Designing a minibinder against an aspartate aminotransferase

A phenylalanine on a target strand, next to a methionine and with an arginine nearby, marks this site on aspartate aminotransferase from Gammaproteobacteria. The binder is an 86-residue miniprotein. All structures and effects on binding here come from computation, not experiment.

Target sequence: MTLNFAKSGENELTEMRERIKKMRHLFVQLLKEYGAEQDFSFIIEQNGMFSFSGLTGEQVDRLKEEFAIYAVRSGRINVAGITEDNIHYLCESIVKVL

Starting binder, the first baseline: GPLPDAVRVDSAEDALRLVKSGTPVLLPSAELAEEFDELVDDYNVLPGDEYVVEGDRAYRPFYVRVGDRFVLAFWLVEKNYRPIIQ

A model of the two together, with the target as the first chain:
């Protein structure tokens, strides 16, 4: 997506924030549905491209090695990279390394 | 493409300085992109949709709002896998 000033970047920013907010909600919901006992609802209040997940470096390593999911070892996940196509696999995989 | 115009940086602080001056930047890792994301106001960052491929490397574009304009930035992703959350 390319934004330009003549067409008001504020509308594009608002649409992107709403999409990411929806993805945060769905992410937390699916973690619970796949059996996470931990409460991830704090994620809903976060902003930006990356969201702190609470995962340890060791859990992130397992996501990479076992499930081919690449997250920053600090436990942050690029929420902008979450799509309807990958969110179920992502959440199911996270629950398996919890 | 836009990658030749981007300046590679090795610190989040240098990335911020260049972006504030309107200079596109290339961050060599997702870890550095995350550090950069922490330095900027979360409401001023907008992810791009498509990877940019150059040779055997892939880069994730994103935009940083500075005043009333956007500055293009990239980070290097590890691989082009499905699913990838980098």

1. F62V shrinks a binder strand residue that rests against target M49. The prediction is a worse binder, so the baseline stands. No reliable pose emerges; valine may be too short to cover the methionine.

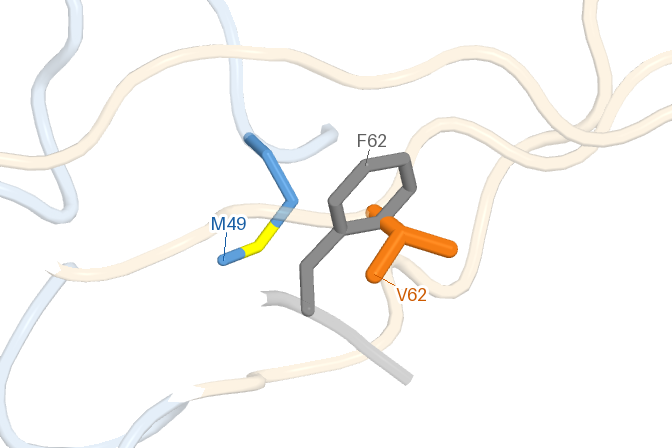
F62V beside target M49, with the old side chain gray, the new one orange and target residues blue. Only one of the repeated predictions is pictured each time, with dashes for its possible hydrogen bonds; the description keeps to bonds found in a majority of the models.

2. Y63V replaces the next residue, which has no steady contact with the target. Relative to the baseline, it is predicted to weaken the association and is dropped. The placement is uncertain, and no lost contact explains why.

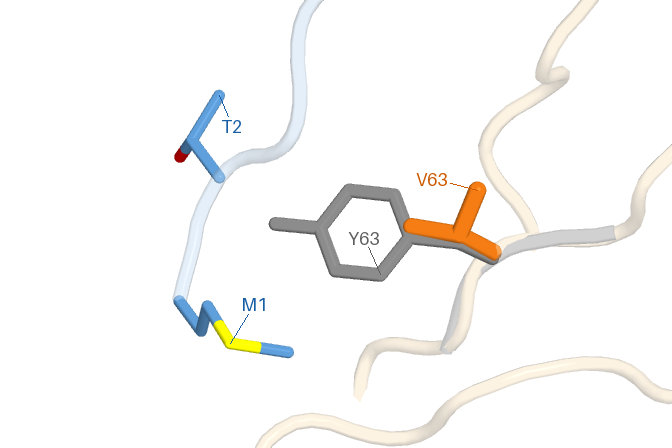
Y63V laid onto the baseline pose, with target M1 and T2.

3. E34R reverses a charge on the binder's second helix, where glutamate touches target F50 and forms a salt bridge with target R76. Computationally, this variant binds less favorably, and E34 stays. It has no dependable pose, plausibly because two arginines now face each other.

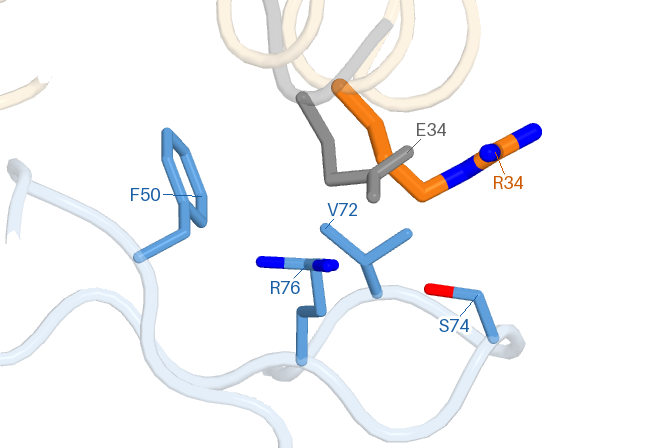
E34R laid onto the baseline pose, with target F50, V72, S74 and R76.

4. E34W replaces that same salt-bridging glutamate with a large aromatic. The model suggests a better binder, which becomes the baseline. Tryptophan lies against target F50 and R76, whose salt bridges to binder positions 34 and 38 both disappear, while binder P83 and I84 reach target Y70 and I69. A broad ring probably suits the phenyl and flat guanidinium groups better than a carboxylate does.

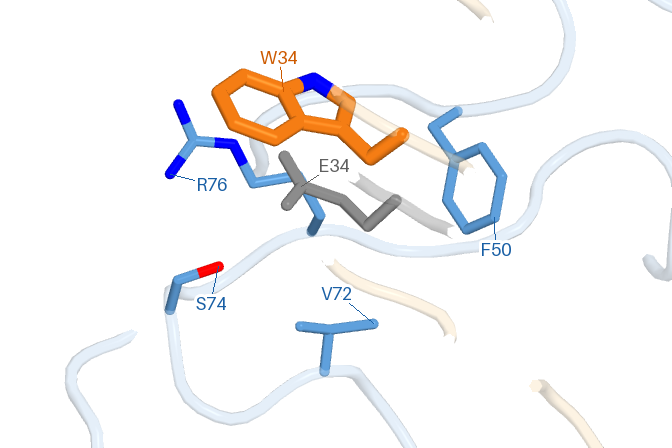
E34W with target F50, V72, S74 and R76.

5. G67I adds a branched side chain at a binder loop position with no steady target contact. It leaves the predicted association essentially unaltered and is not kept. Isoleucine finds no partner either.

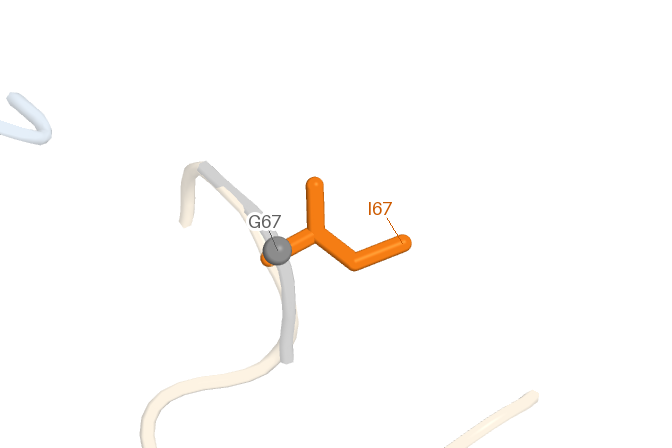
G67I, with no target residue close enough to draw.

6. Q86V changes the binder's terminal residue, which touches target Y70 and makes backbone hydrogen bonds with it and target N78. Computed binding is far less favorable, and glutamine stays. No convincing pose remains. Valine could make the same backbone bonds, so its branching or lack of a polar tip may be responsible.

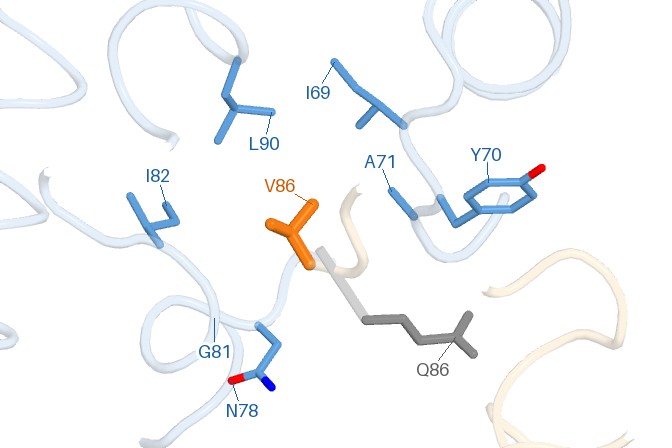
Q86V with target residues including I69, Y70, A71 and N78.

7. I85E puts an acid in place of a binder isoleucine nestled against target I77, I82 and L90. This is predicted to be a much worse binder and is discarded. The model cannot place it reliably, likely because burying a charge among aliphatic side chains is costly.

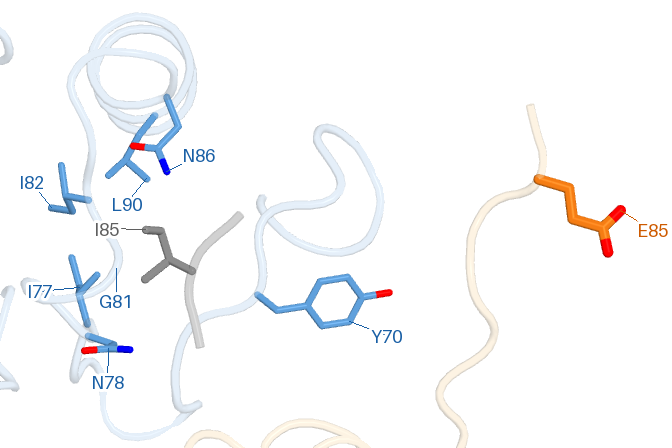
I85E laid onto the baseline pose, with target residues including I77, I82 and L90.

8. Y63P returns to the binder strand tyrosine that lacks a steady target partner. The modelled association weakens greatly, so tyrosine remains. The pose is again uncertain. Proline disrupts strand hydrogen bonding, but since valine also loses ground, the tyrosine itself may help organize the binder.

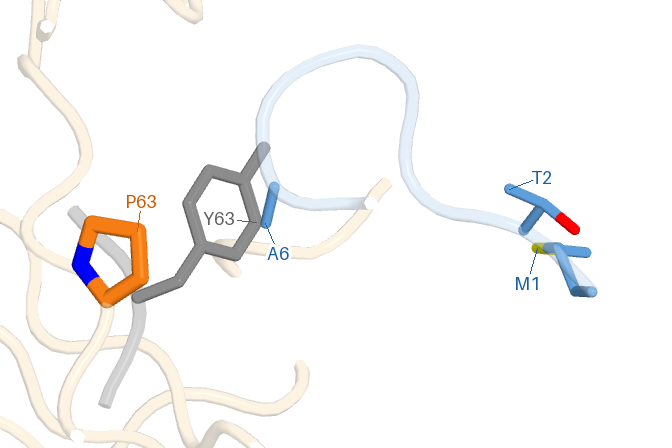
Y63P with target M1, T2 and A6.

9. Y43R changes a binder loop residue lying against target R17. Computationally, the variant binds far more favorably and becomes the baseline. Arginine keeps that contact and adds a backbone hydrogen bond to R17, one the starting design also had. Binder E78 regains target Y70, while binder D42, P83 and I84 lose contacts. These shifts do not readily explain so large a gain, especially with like charges adjacent.

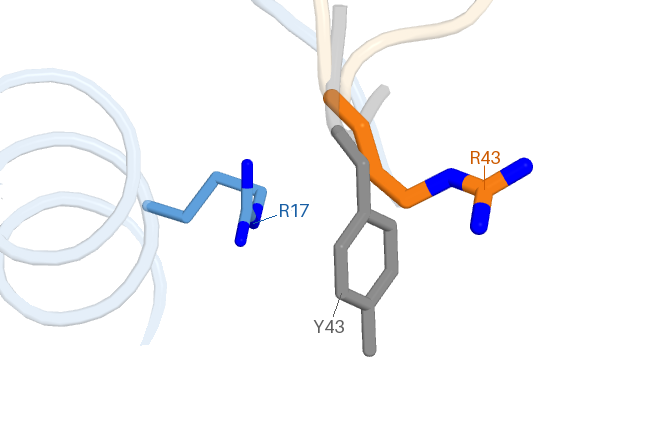
Y43R with target R17.

10. R65L replaces a binder strand arginine that now forms a salt bridge with target E10 and leans on target L13. A worse binder is predicted, and the baseline holds. Leucine still touches L13, but the bridge goes, as does binder Q86's packing against target Y70. The charge pair probably matters.

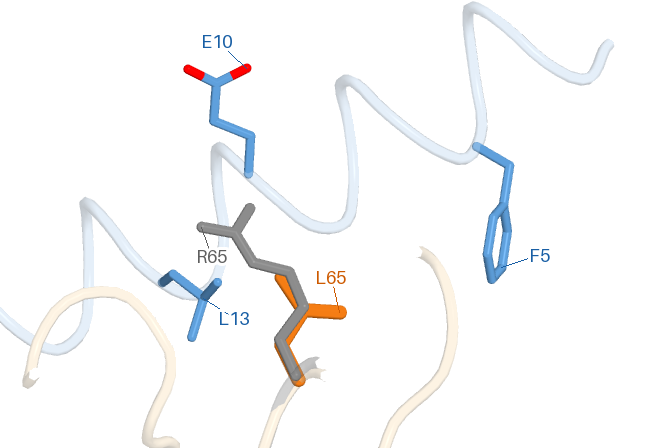
R65L with target F5, E10 and L13.

11. R43L puts an aliphatic residue where the binder's arginine packs against and hydrogen-bonds to target R17. Relative to the baseline, the predicted association weakens, so arginine stays. Leucine preserves both interactions, and binder D42, L46 and P47 even gain contacts. The backbone bond alone therefore seems unable to account for arginine's advantage.

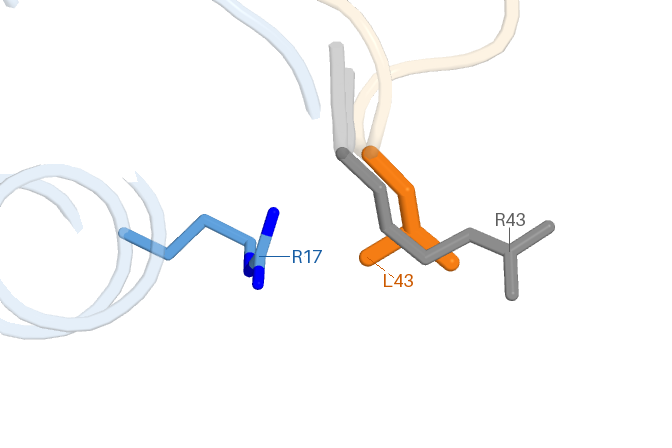
R43L with target R17.

12. R65Y offers an aromatic in place of the binder arginine contacting target E10 and L13. In the calculation it binds far less favorably and is set aside. Tyrosine touches target G9, E10 and L13, but, as with leucine, the salt bridge and binder Q86's packing on target Y70 vanish. Extra surface apparently cannot replace the charge.

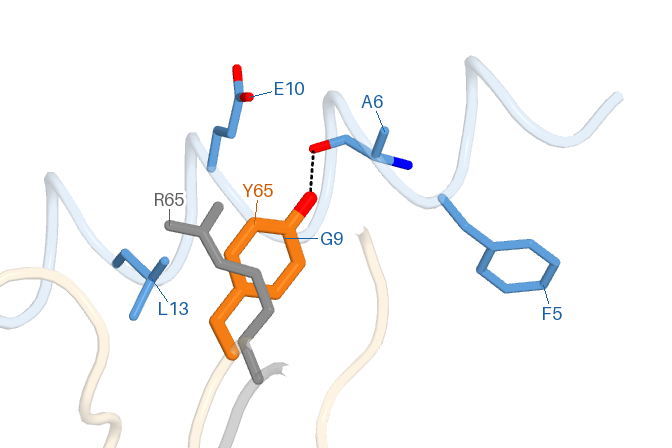
R65Y with target residues including G9, E10 and L13.

13. W34E restores glutamate where the binder's tryptophan covers target F50 and R76. The prediction is a much worse binder, and tryptophan is retained. The salt bridge to R76 returns and both residues are still contacted, which supports the inference that this patch values aromatic surface above charge pairing.

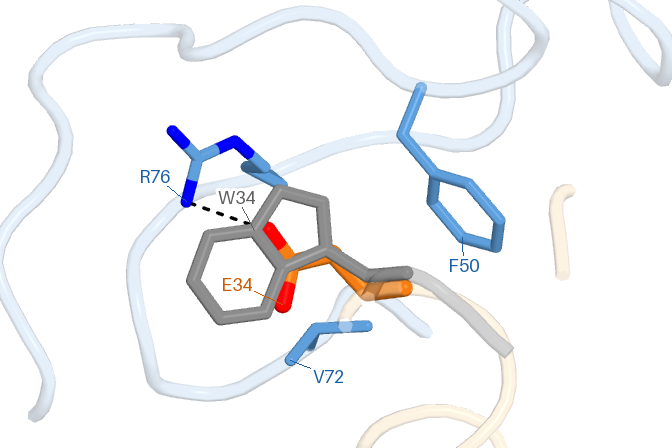
W34E with target F50, V72 and R76.

14. P47F enlarges a binder strand residue touching target M16, M49 and A80. The predicted association strengthens, and this variant becomes the baseline. Phenylalanine keeps those partners and reaches target N78 and G81, while binder L46 regains target L13. The ring probably fills room left by the small alanine and glycine, with methionines as pliable neighbors.

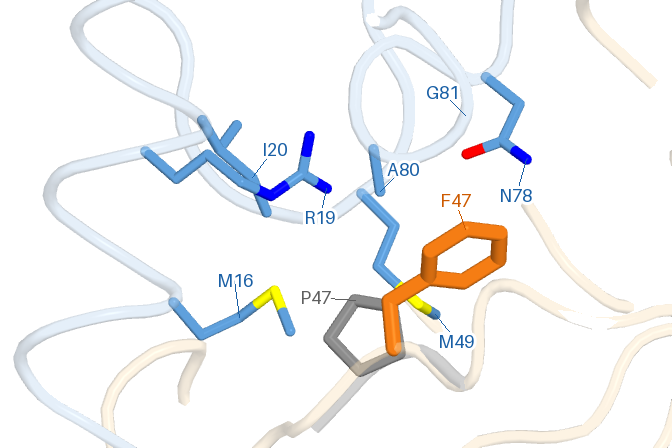
P47F with target residues including M16, M49, N78, A80 and G81.

15. F70I alters a binder strand residue that packs against target L3, F5, G9 and L13 and pairs its backbone with L3. Computed binding is far less favorable, so phenylalanine stays. No trustworthy pose results; isoleucine is hydrophobic too, but may lack the reach to span this patch.

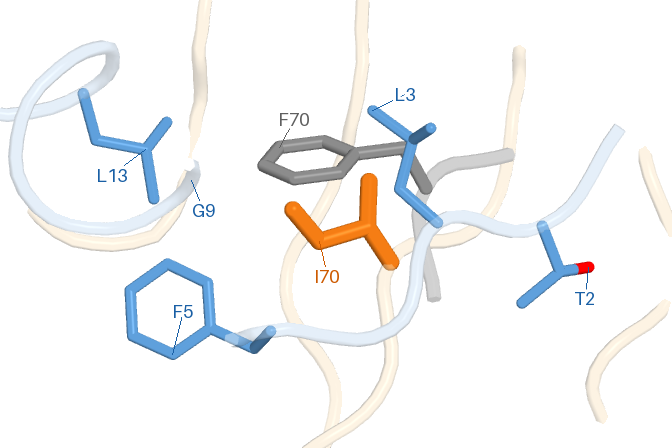
F70I with target T2, L3, F5, G9 and L13.

16. E78D shortens a binder loop acid that forms a salt bridge with target K64 and touches target Y70. The swap is predicted to be neutral and is not adopted. Aspartate keeps both interactions, suggesting some tolerance for length.

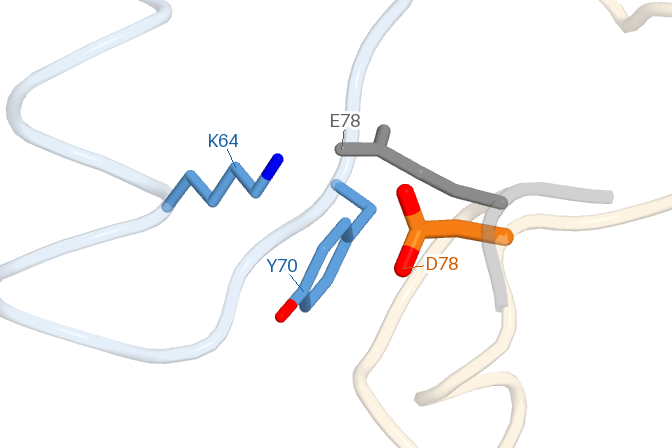
E78D with target K64 and Y70.

17. E31M replaces an acid on the binder's second helix that touches target V72 and hydrogen-bonds to target S74. The modelled association is much weaker, and the baseline stands. The variant has no reliable placement. Methionine could cover the valine but would be a poor partner for the serine hydroxyl.

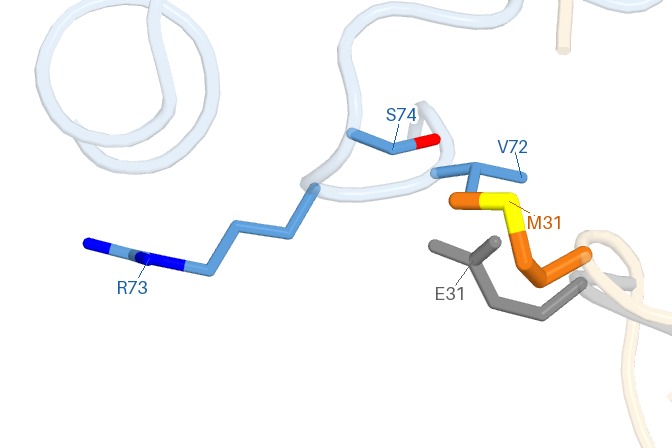
E31M laid onto the baseline pose, with target V72, R73 and S74.

18. F74L trims a binder strand residue with no steady target contact. Computationally, the variant binds more favorably and is kept. Leucine has no steady target contact either, but binder D49 gains a salt bridge with target R19, and binder F47 loses target N78. The benefit is presumably indirect, perhaps through repacking within the binder.

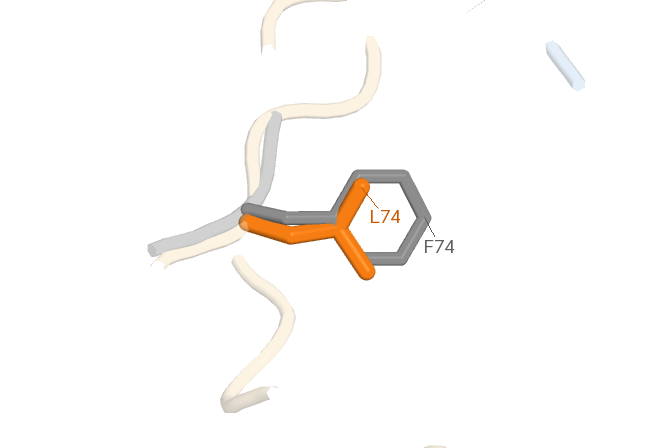
F74L, with no target residue close enough to draw.

The best design carries E34W, Y43R, P47F and F74L. It is predicted to bind far better than the start, and its interface is modelled with confidence.

Final binder: GPLPDAVRVDSAEDALRLVKSGTPVLLPSAELAWEFDELVDDRNVLFGDEYVVEGDRAYRPFYVRVGDRFVLALWLVEKNYRPIIQ

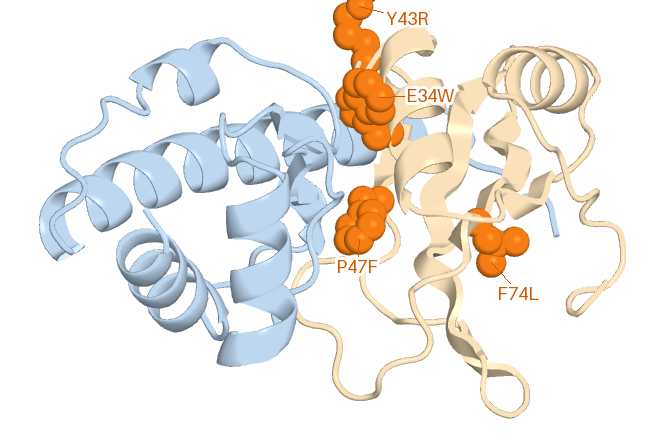
The final complex, with the target pale blue, the binder pale orange and side chains that differ from the start as orange spheres.

For this target, the predictions favor aromatic binder residues over its largely nonpolar patches: W34 on target F50 and R76, F47 on target M16, M49 and A80, F62 on target M49, and F70 on target L3, F5 and L13. At the binder's tail, they favor hydrophobic I85 against target I77, I82 and L90, followed by Q86 pairing its backbone with target Y70.

The preferred polar residues are binder R65 opposite target E10, binder E31 near target V72 and S74, and either acid at binder position 78 opposite target K64. Binder R43, Y63 and L74 are also favored, for less clear reasons.

The predictions argue against either tested charge at binder position 34, an acid at 85, valine at 62, 63 or 86, proline at 63, isoleucine at 70, and the uncharged replacements tried at 31 and 65. Extra contacts alone do not ensure better predicted binding.